The target is Holliday junction resolvase.

Target sequence: MTARYERELKKLLEQHGFFVIRSAGSLSLDLIAIKNGKTLLIEQKTVHSDVFYTVRKKEQFDLNRDLYHEKGLNVIYAVKFVGKAKSLEDSWRFFKIDYGAPGYPILRYENGKKIEEVIQL

Starting minibinder: DDENSVEIEDEEEDAAGIRVVVLTFAQPELARIVARALREGAGIPKVIQPPGSNKVRVPKDSPKFNF

Co-folded model of the target and the binder:
């Protein structure tokens, strides 16, 4: 079920000029998207509401926080908000995480970046 | 954000005319992660990332690989 949305995200990123591959090994993140100048390390989530609570996947979030603190790598969240938009593309929002801040952020549809803005993260 | 940067260059590889794309990452750990994903996720077995290197070398004519 989530594999469908991962393939959807991959296709959308490719349409925006990224080369996209699935992550391997023991990493939590799902996709790696590469365009000249930028590498996106992507954790993909799907929700049927307008909000994703990162604490719901605390163990995954903690792994990504550790990756930031130990290696300086920044994993962004790509969230599919099922039913929130007229188009498949606009149902996706992207979030840069402040892993230095305490707690587990809440990722809201209205606060995320659109795919056109993802290179700026 | 510099920690996730990558530079992509075409490179002539050898006398056999095999061309490669060289990905130069800000840090070796990113190169290692990407090289593993290219081999295992994208199925490109001839990807080269020497241990500790910030560079990943990918045969340019690999299937499904277009930069």
């Amino acid at each position: 079920m989530t594999a469908r949305y991962e393939r959807e995200l991959k296709k959308l990123l490719e349409q925006h000029g990224f080369f996209v591959i699935r992550s391997a090994g023991s990493l939590s993140l799902d996709l790696i998207a590469i365009k000249n100048g930028k590498t996106l390390l992507i954790e993909q989530k799907t929700v049927h509401s307008d909000v994703f609570y990162t604490v719901r996947k605390k163990e995954q979030f903690d792994l990504n926080r550790d990756l930031y603190h130990e290696k300086g790598l920044n994993v962004i969240y790509a969230v599919k908000f099922v039913g929130k938009a007229k188009s498949l593309e606009d149902s996706w929002r992207f979030f840069k995480i402040d892993y230095g801040a305490p707690g587990y952020p809440i990722l809201r549809y209205e606060n995320g970046k659109k795919i056109e803005e993802v290179i700026q993260l | 954000d510099d920690e996730n940067s990558v530079e992509i260059e075409d490179e002539e590889e050898d006398a056999a005319g095999i061309r490669v794309v060289v990905l130069t990452f800000a840090q070796p750990e990113l190169a290692r992660i990407v090289a593993r994903a290219l081999r295992e996720g994208a199925g490109i077995p001839k990807v080269i990332q020497p241990p500790g290197s910030n560079k990943v070398r990918v045969p340019k004519d690999s299937p499904k690989f277009n930069f």

Every structure and binding outcome here is a computed prediction, not a measurement.

Is a candidate with leucine in place of Val34, on the binder's helix, predicted to bind more strongly than the starting design? No, more weakly. Val34 rests against the target's Ile34, and with leucine the model finds no convincing way to dock the binder. The longer side chain may not fit a spot that suits valine. The starting design remains the baseline.

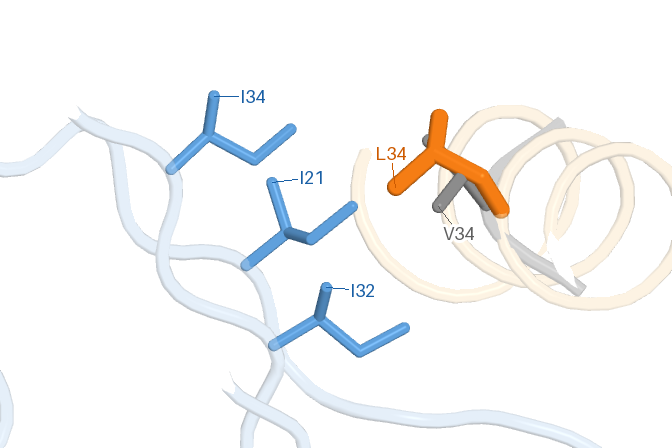
Leucine in place of Val34 near the target's Ile21, Ile32 and Ile34, with the old side chain gray, the new one orange and target residues blue. Here and below, any dashes link polar atoms that lie close in one sampled model; the text counts only contacts that most of the models share.

Do proline in place of Glu3 and tryptophan in place of Ser5, in the binder's opening loop, give the target a stronger partner? Yes, a far stronger one is predicted. The old residues only graze the target, whereas Pro3 settles against its Gly72 and Trp5 against its Gly37. Glycines leave backbone exposed, which rings can cover well. The binder's Asp2 also gains a salt bridge to the target's Lys38, its Asn4 a hydrogen bond to the Thr39 backbone, and its Ile8 a contact with Lys35. The two changes share the credit and enter the baseline together.

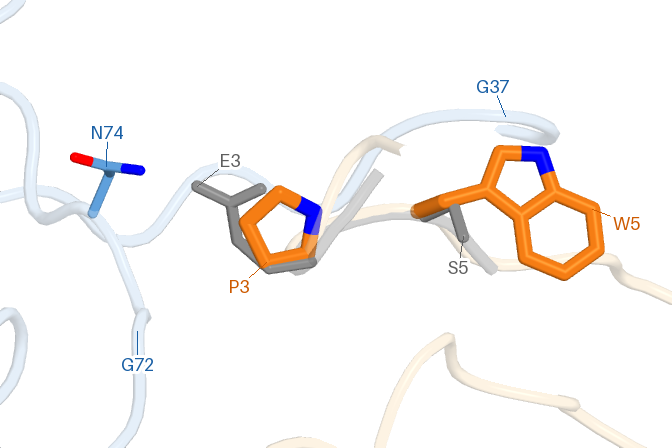
Proline in place of Glu3 and tryptophan in place of Ser5, with the target's Gly37, Gly72 and Asn74.

True or false: tyrosines in place of Gly41, on the helix, and Phe67, at the binder's tail end, would favor binding? False; they are predicted to disfavor it. Tyr41 reaches the target's Ser23, Ala24 and Leu27 and hydrogen-bonds to Ser26, but the binder's Ile33 and Glu40 lose their holds on Leu27 and Ala24. Tyr67 gives up phenylalanine's contacts with the target's Phe19 and Ile34. The new contacts apparently cannot pay for the lost ones.

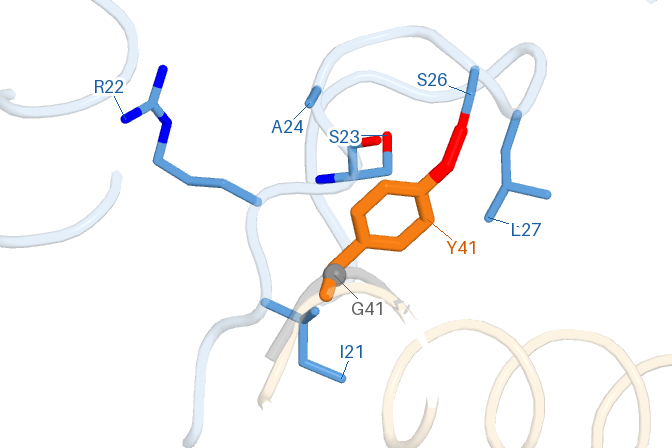
Tyrosine in place of Gly41, with the target's Ser23, Ala24, Ser26 and Leu27.

Would glutamine in place of Asn4, in the opening loop, and threonine in place of Val6, on the first strand, tighten or loosen the grip? Tighten it, the model predicts. Gln4 keeps hydrogen bonds to the backbone of the target's Thr39 and Asn74, and now also lies against Lys38 and Leu73. Thr6 preserves valine's backbone pairing with the target's Gly37 and its contact with Lys38, while adding hydrogen bonds to Thr39, as suits a similar shape bearing a hydroxyl. Although the binder's Leu38 slips off the target's Phe19, both changes join the baseline.

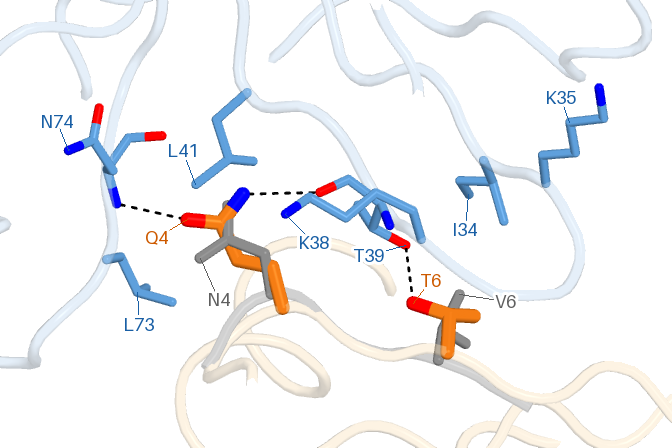
Glutamine in place of Asn4 and threonine in place of Val6, with the target's Lys38, Thr39, Leu73 and Asn74.

Are asparagine in place of Leu30 and tyrosine in place of Ala42, both on the helix, a gain or a loss for binding? Seemingly a large loss, with no reliable docking predicted. Leu30 nestles among the target's Thr39, Leu41 and Leu73, a largely greasy patch ill suited to a polar amide. Ala42 only brushes the target's Ile21, and tyrosine may crowd that spot. Either change could be responsible.

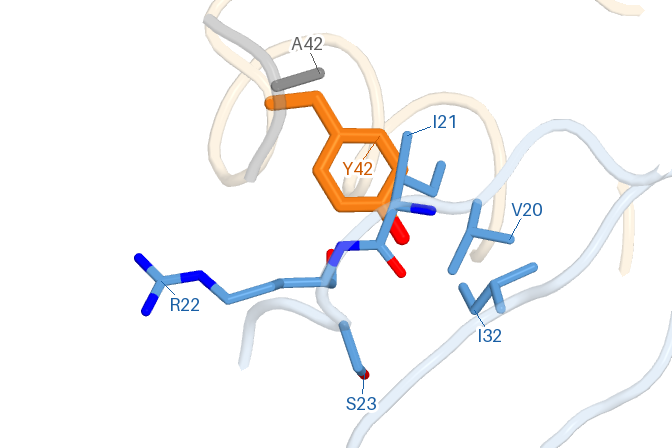
Tyrosine in place of Ala42, laid onto the earlier design's pose near the target's Ile21, Arg22 and Ser23.

Would you expect aspartates in place of Ile8 and Glu9, on the first strand, to destabilize the complex? Yes, the prediction is severe destabilization, with no settled binding mode. Ile8 leans on the target's Lys35 and Asn36 and hydrogen-bonds to Asn36 through its backbone, while Glu9 has no lasting contact. Aspartate offers little nonpolar surface and is a poor strand former, so the pair may undermine both the packing and the strand.

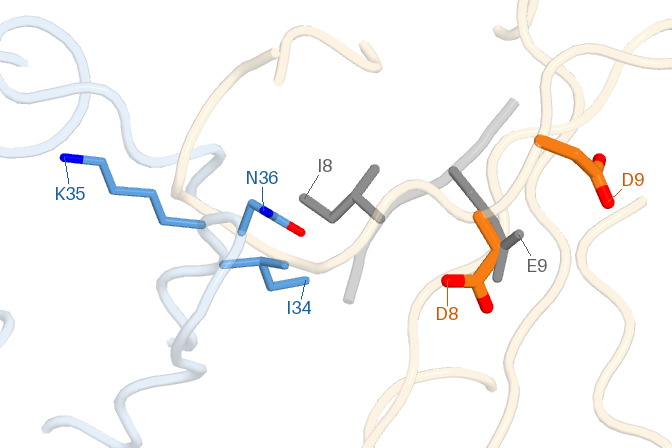
Aspartates in place of Ile8 and Glu9, laid onto the earlier design's pose beside the target's Ile34, Lys35 and Asn36.

Is a candidate with asparagine in place of Gln4 expected to bind more strongly than the baseline? No, more weakly. Restoring the original residue keeps the hydrogen bonds to the target's Thr39 and Asn74 but loses the reach to Leu73, even though the binder's Glu29 picks up a contact there. This single change shows that glutamine contributes in its own right, probably through its extra methylene.

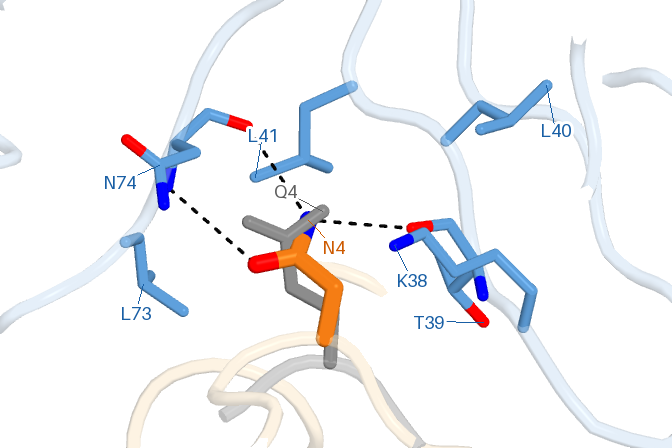
Asparagine in place of Gln4, with the target's Lys38, Thr39, Leu73 and Asn74.

Does aspartate in place of Gln4 give the target a stronger partner? No, a far weaker one is predicted. As with asparagine, contact with the target's Leu73 passes to the binder's Glu29. Aspartate also loses the side-chain hydrogen bonds to the backbone of Thr39 and Asn74, leaving the main-chain pairing and the Lys38 contact. A carboxylate cannot donate hydrogen bonds as an amide does, which likely explains the steeper drop.

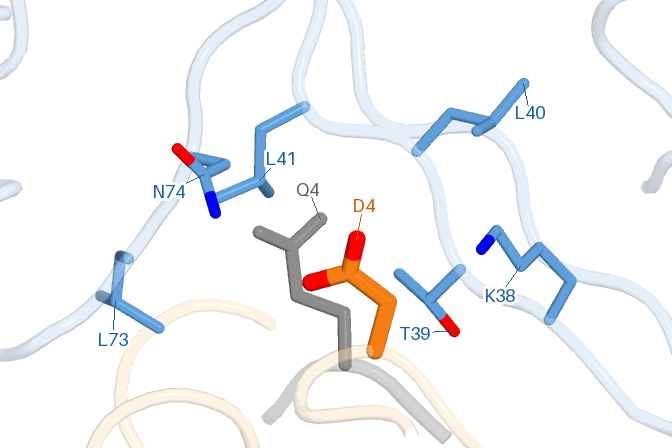
Aspartate in place of Gln4, with the target's Lys38, Thr39, Leu73 and Asn74.

True or false: valine in place of Ala37, on the helix, and tyrosine in place of Phe67 would favor binding? False; the model strongly disfavors them. Val37 adds the target's Ile32 to alanine's contact with Ile21, and the binder's Leu38 regains Phe19. However, Tyr67 only skims the target's Phe19 and Ile34, and the binder's Arg36 leaves Gly25. The added hydroxyl may unseat the tail, or branched valine may sit poorly in the helix.

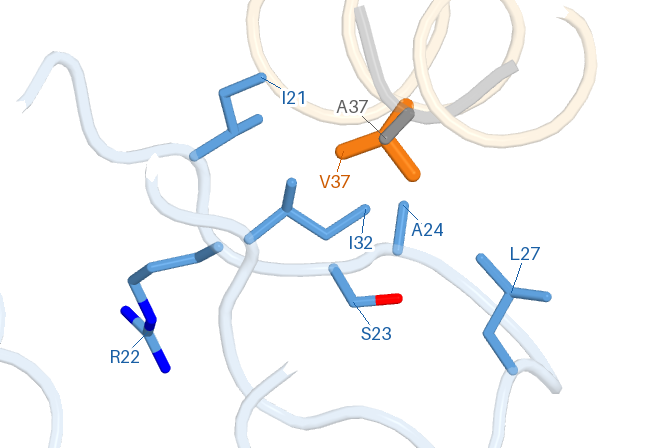
Valine in place of Ala37, with the target's Ile21, Ala24 and Ile32.

Would glutamate in place of Phe25, on the second strand, tighten or loosen the grip? Loosen it greatly, according to the model, which cannot place the binder with confidence. Phe25 makes only glancing contact with the target's Thr39, so the contacts do not explain this. The ring may support the binder's own fold in a way a charged side chain cannot.

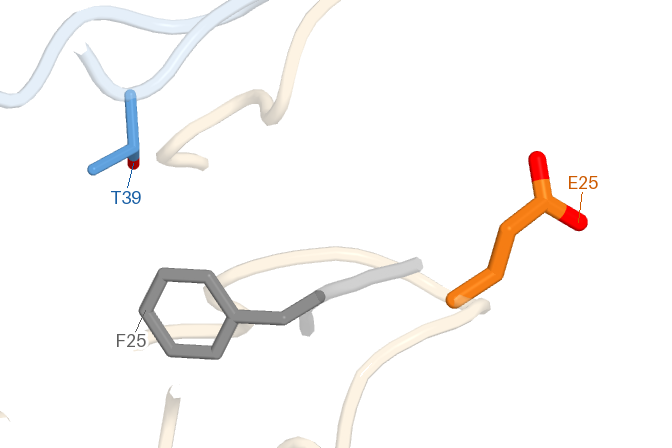
Glutamate in place of Phe25, laid onto the earlier design's pose near the target's Thr39.

Is phenylalanine in place of Leu23, also on the second strand, a gain or a loss? A predicted gain. Leucine has no consistent contact with the target, whereas the larger ring reaches its Phe19 and Ile34, a hydrophobic surface well suited to an aromatic partner. The binder's Leu38 also returns to Phe19, though its Phe67 lets go of Ile34 and its Glu40 of Ala24. Phe23 is carried into the baseline.

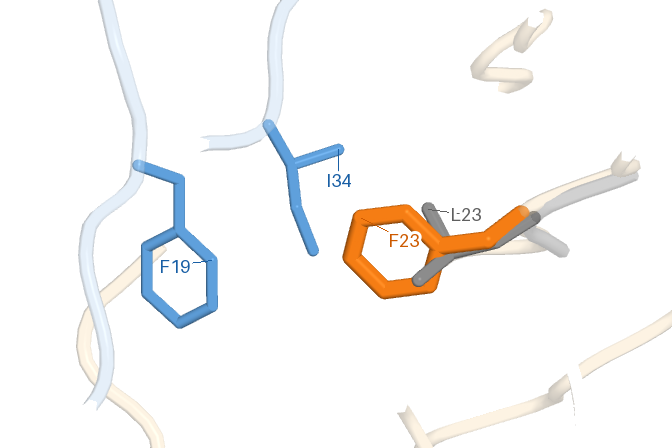
Phenylalanine in place of Leu23, with the target's Phe19 and Ile34.

Would you expect glutamine in place of Asp2, in the opening loop, and valine in place of Thr6 to destabilize the complex? Yes, badly, and no dependable pose is predicted. Neutral glutamine cannot keep the salt bridge to the target's Lys38, and valine lacks the hydroxyl for bonding to Thr39. Earlier designs dock with Val6, so valine alone seems an unlikely explanation, but the two effects are not separated.

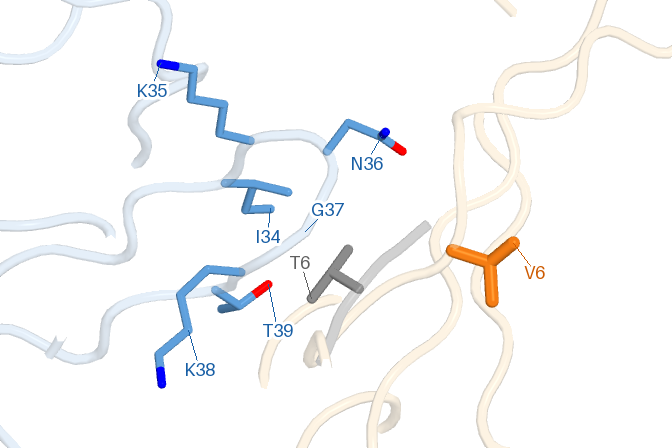
Valine in place of Thr6, laid onto the earlier design's pose beside the target's Gly37, Lys38 and Thr39.

With Phe23 now present, is a candidate with aspartate in place of Gln4 predicted to bind more strongly? No, far more weakly. This time Asp4 forms a salt bridge with the target's Lys38, but it again forfeits the Leu73 contact and the side-chain bonds to the backbone of Thr39 and Asn74. The binder's Gln27 also loses its hydrogen bond to the target's Lys71 backbone. Charge pairing seems a poor substitute for the amide.

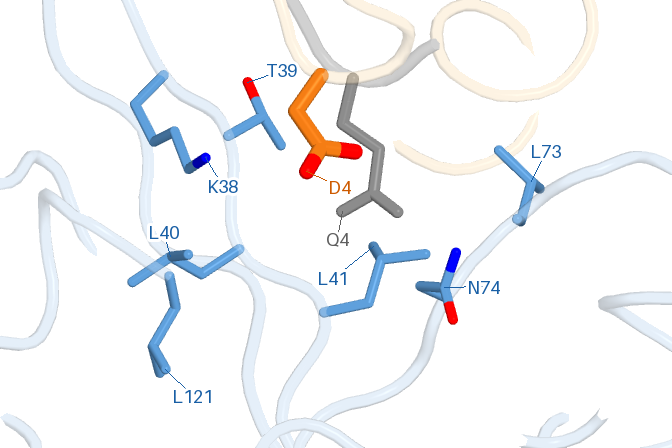
Aspartate in place of Gln4, with the target's Lys38, Thr39, Leu40, Leu73 and Asn74.

Does phenylalanine in place of Ala42, on the helix, give the target a stronger partner? No, the computed result is a weaker one. The ring lies against the target's Phe19 and Ile21, far more than alanine manages, but the binder's Phe23 loses its hold on Phe19. The two rings may compete for the same surface.

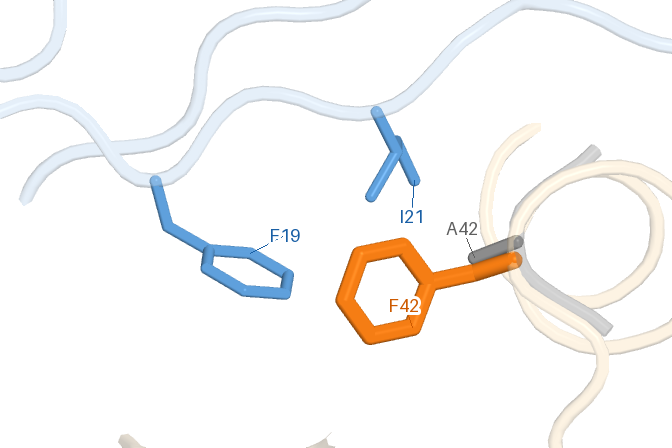
Phenylalanine in place of Ala42, with the target's Phe19 and Ile21.

True or false: proline in place of Glu29, early in the helix, and tyrosine in place of Phe67 would favor binding? False; weaker binding is predicted. The new residues keep the old contacts with the target's Lys71 and Phe19 respectively, and only the contact between the binder's Arg36 and the target's Gly25 disappears. That explains little, though proline does remove a negative charge beside a lysine.

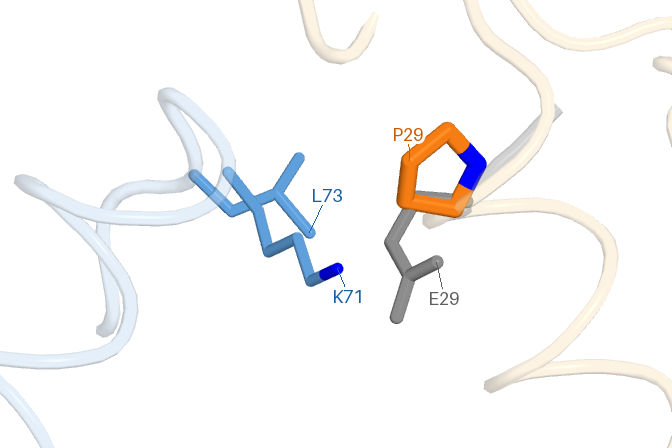
Proline in place of Glu29, with the target's Lys71 and Leu73.

Would methionine in place of Leu30 and tyrosine in place of Gly41 tighten or loosen the grip? Loosen it sharply in the prediction, which yields no trustworthy docking. Methionine is hydrophobic but flexible, and may not reproduce leucine's fit against the target's Thr39, Leu41 and Leu73. Tyrosine adds bulk where glycine passes lightly over the target's Arg22, Ser23 and Ala24, so the blame cannot be assigned to one change.

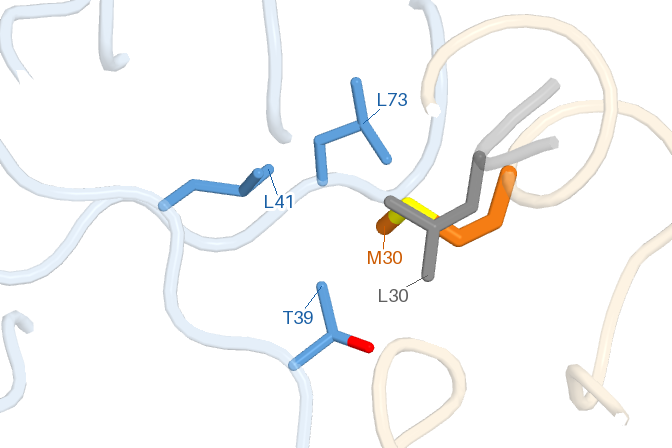
Methionine in place of Leu30, laid onto the earlier design's pose among the target's Thr39, Leu41 and Leu73.

Are aspartate in place of Gln4 and asparagine in place of Gln27, in the loop before the helix, a gain or a loss? A large predicted loss, with the binder's position left uncertain. Both glutamines touch the target's Leu73, and Gln27 hydrogen-bonds to its Lys71 backbone, so shorter side chains may fall short. Asp4 is already costly alone, leaving Asn27's share unknown.

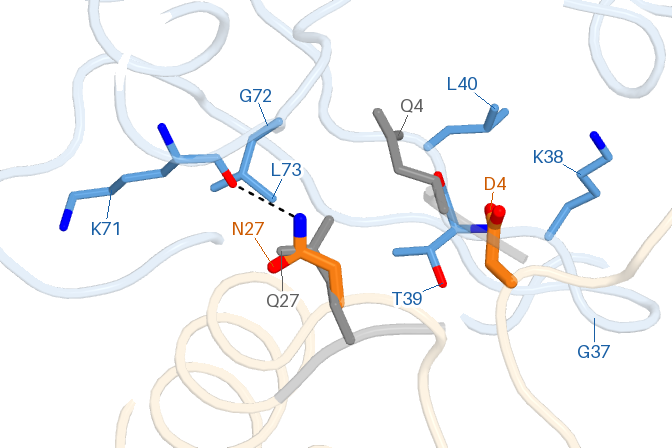
Aspartate in place of Gln4 and asparagine in place of Gln27, laid onto the earlier design's pose near the target's Thr39, Lys71 and Leu73.

Would you expect tyrosine in place of Leu30 and methionine in place of Ala42 to destabilize the complex? Yes, the modeled complex is far less stable. The binder shifts, taking Tyr30 away from leucine's patch to the target's Gly37, while Met42 meets its Ser23, Leu29 and Ile32. The binder's Gln4 loses Leu73 and its side-chain bond to Thr39, and Gln27 its bond to Lys71. The bulkier pair probably cannot fit the original arrangement.

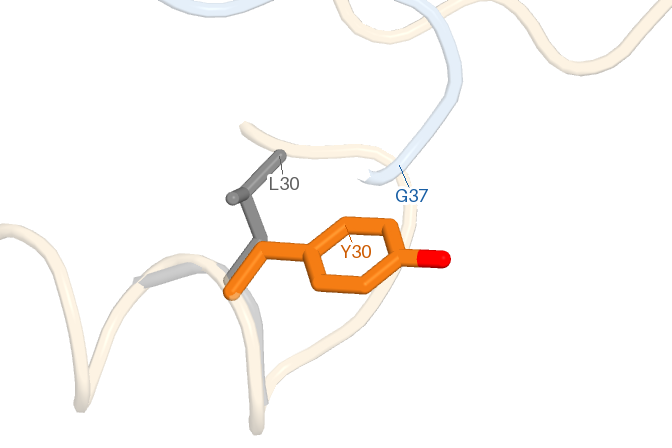
Tyrosine in place of Leu30 near the target's Gly37, with the old binder laid onto the new pose.

Is a candidate with aspartate in place of Glu7, on the first strand, and tryptophan in place of Phe23 predicted to bind more strongly? No, far more weakly. Asp7 grazes the target's Asn36 just as glutamate does, Trp23 still meets its Phe19 and Ile34, and the binder's Glu40 even regains Ala24. The contacts offer no explanation, though tryptophan could be oversized or aspartate could weaken the strand.

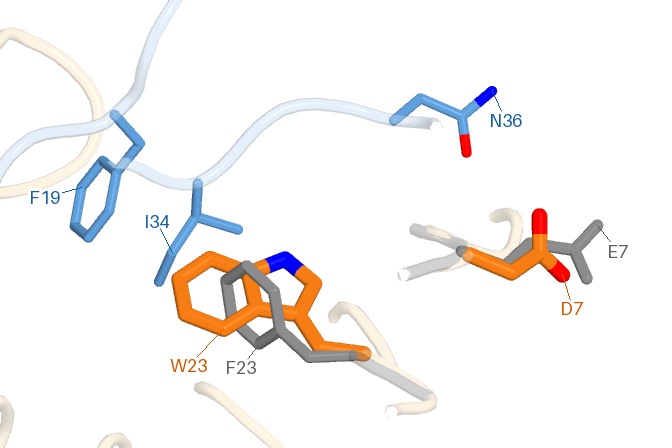
Tryptophan in place of Phe23 and aspartate in place of Glu7, with the target's Phe19, Ile34 and Asn36.

The best design overall carries Pro3, Gln4, Trp5, Thr6 and Phe23. It has a confidently modeled interface and is predicted to bind far better than the starting design.

Final sequence: DDPQWTEIEDEEEDAAGIRVVVFTFAQPELARIVARALREGAGIPKVIQPPGSNKVRVPKDSPKFNF

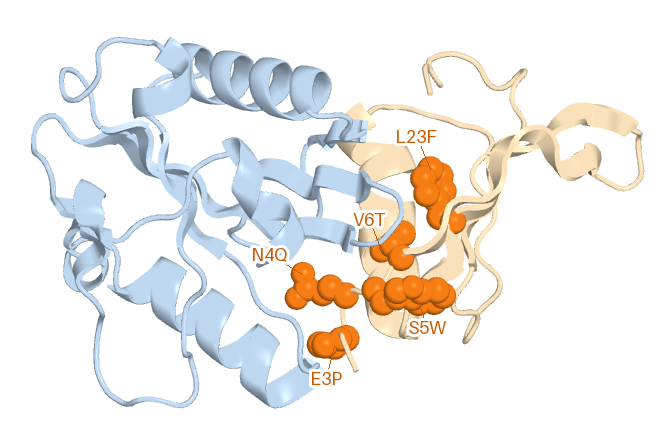
The final complex, with the target pale blue, the binder pale orange and side chains that differ from the start as orange spheres.

The predictions favor a binder that runs along the target's Lys35 to Thr39 and covers the hydrophobic surfaces nearby. Along that edge they favor an acidic residue at binder position 2 for Lys38, proline and tryptophan together at 3 and 5, a long amide at 4, threonine at 6 and a nonpolar strand former at 8. Around the target's Leu41, Lys71 and Leu73, the best design keeps glutamine at 27 and leucine at 30. The target's Phe19, Ile21 and Ile34 are best served by phenylalanine at 23, supported by the binder's compact Val34 and Ala37 and its Leu38, Phe65 and Phe67.

The clearest things to avoid are a shorter or acidic side chain at 4, glutamate at 25, and extra bulk at 34 or 42. Replacing Leu30 or putting tyrosine at 41 or 67 also fares poorly, though only ever alongside another change. Added contacts tend not to help the predicted binding when they displace existing ones.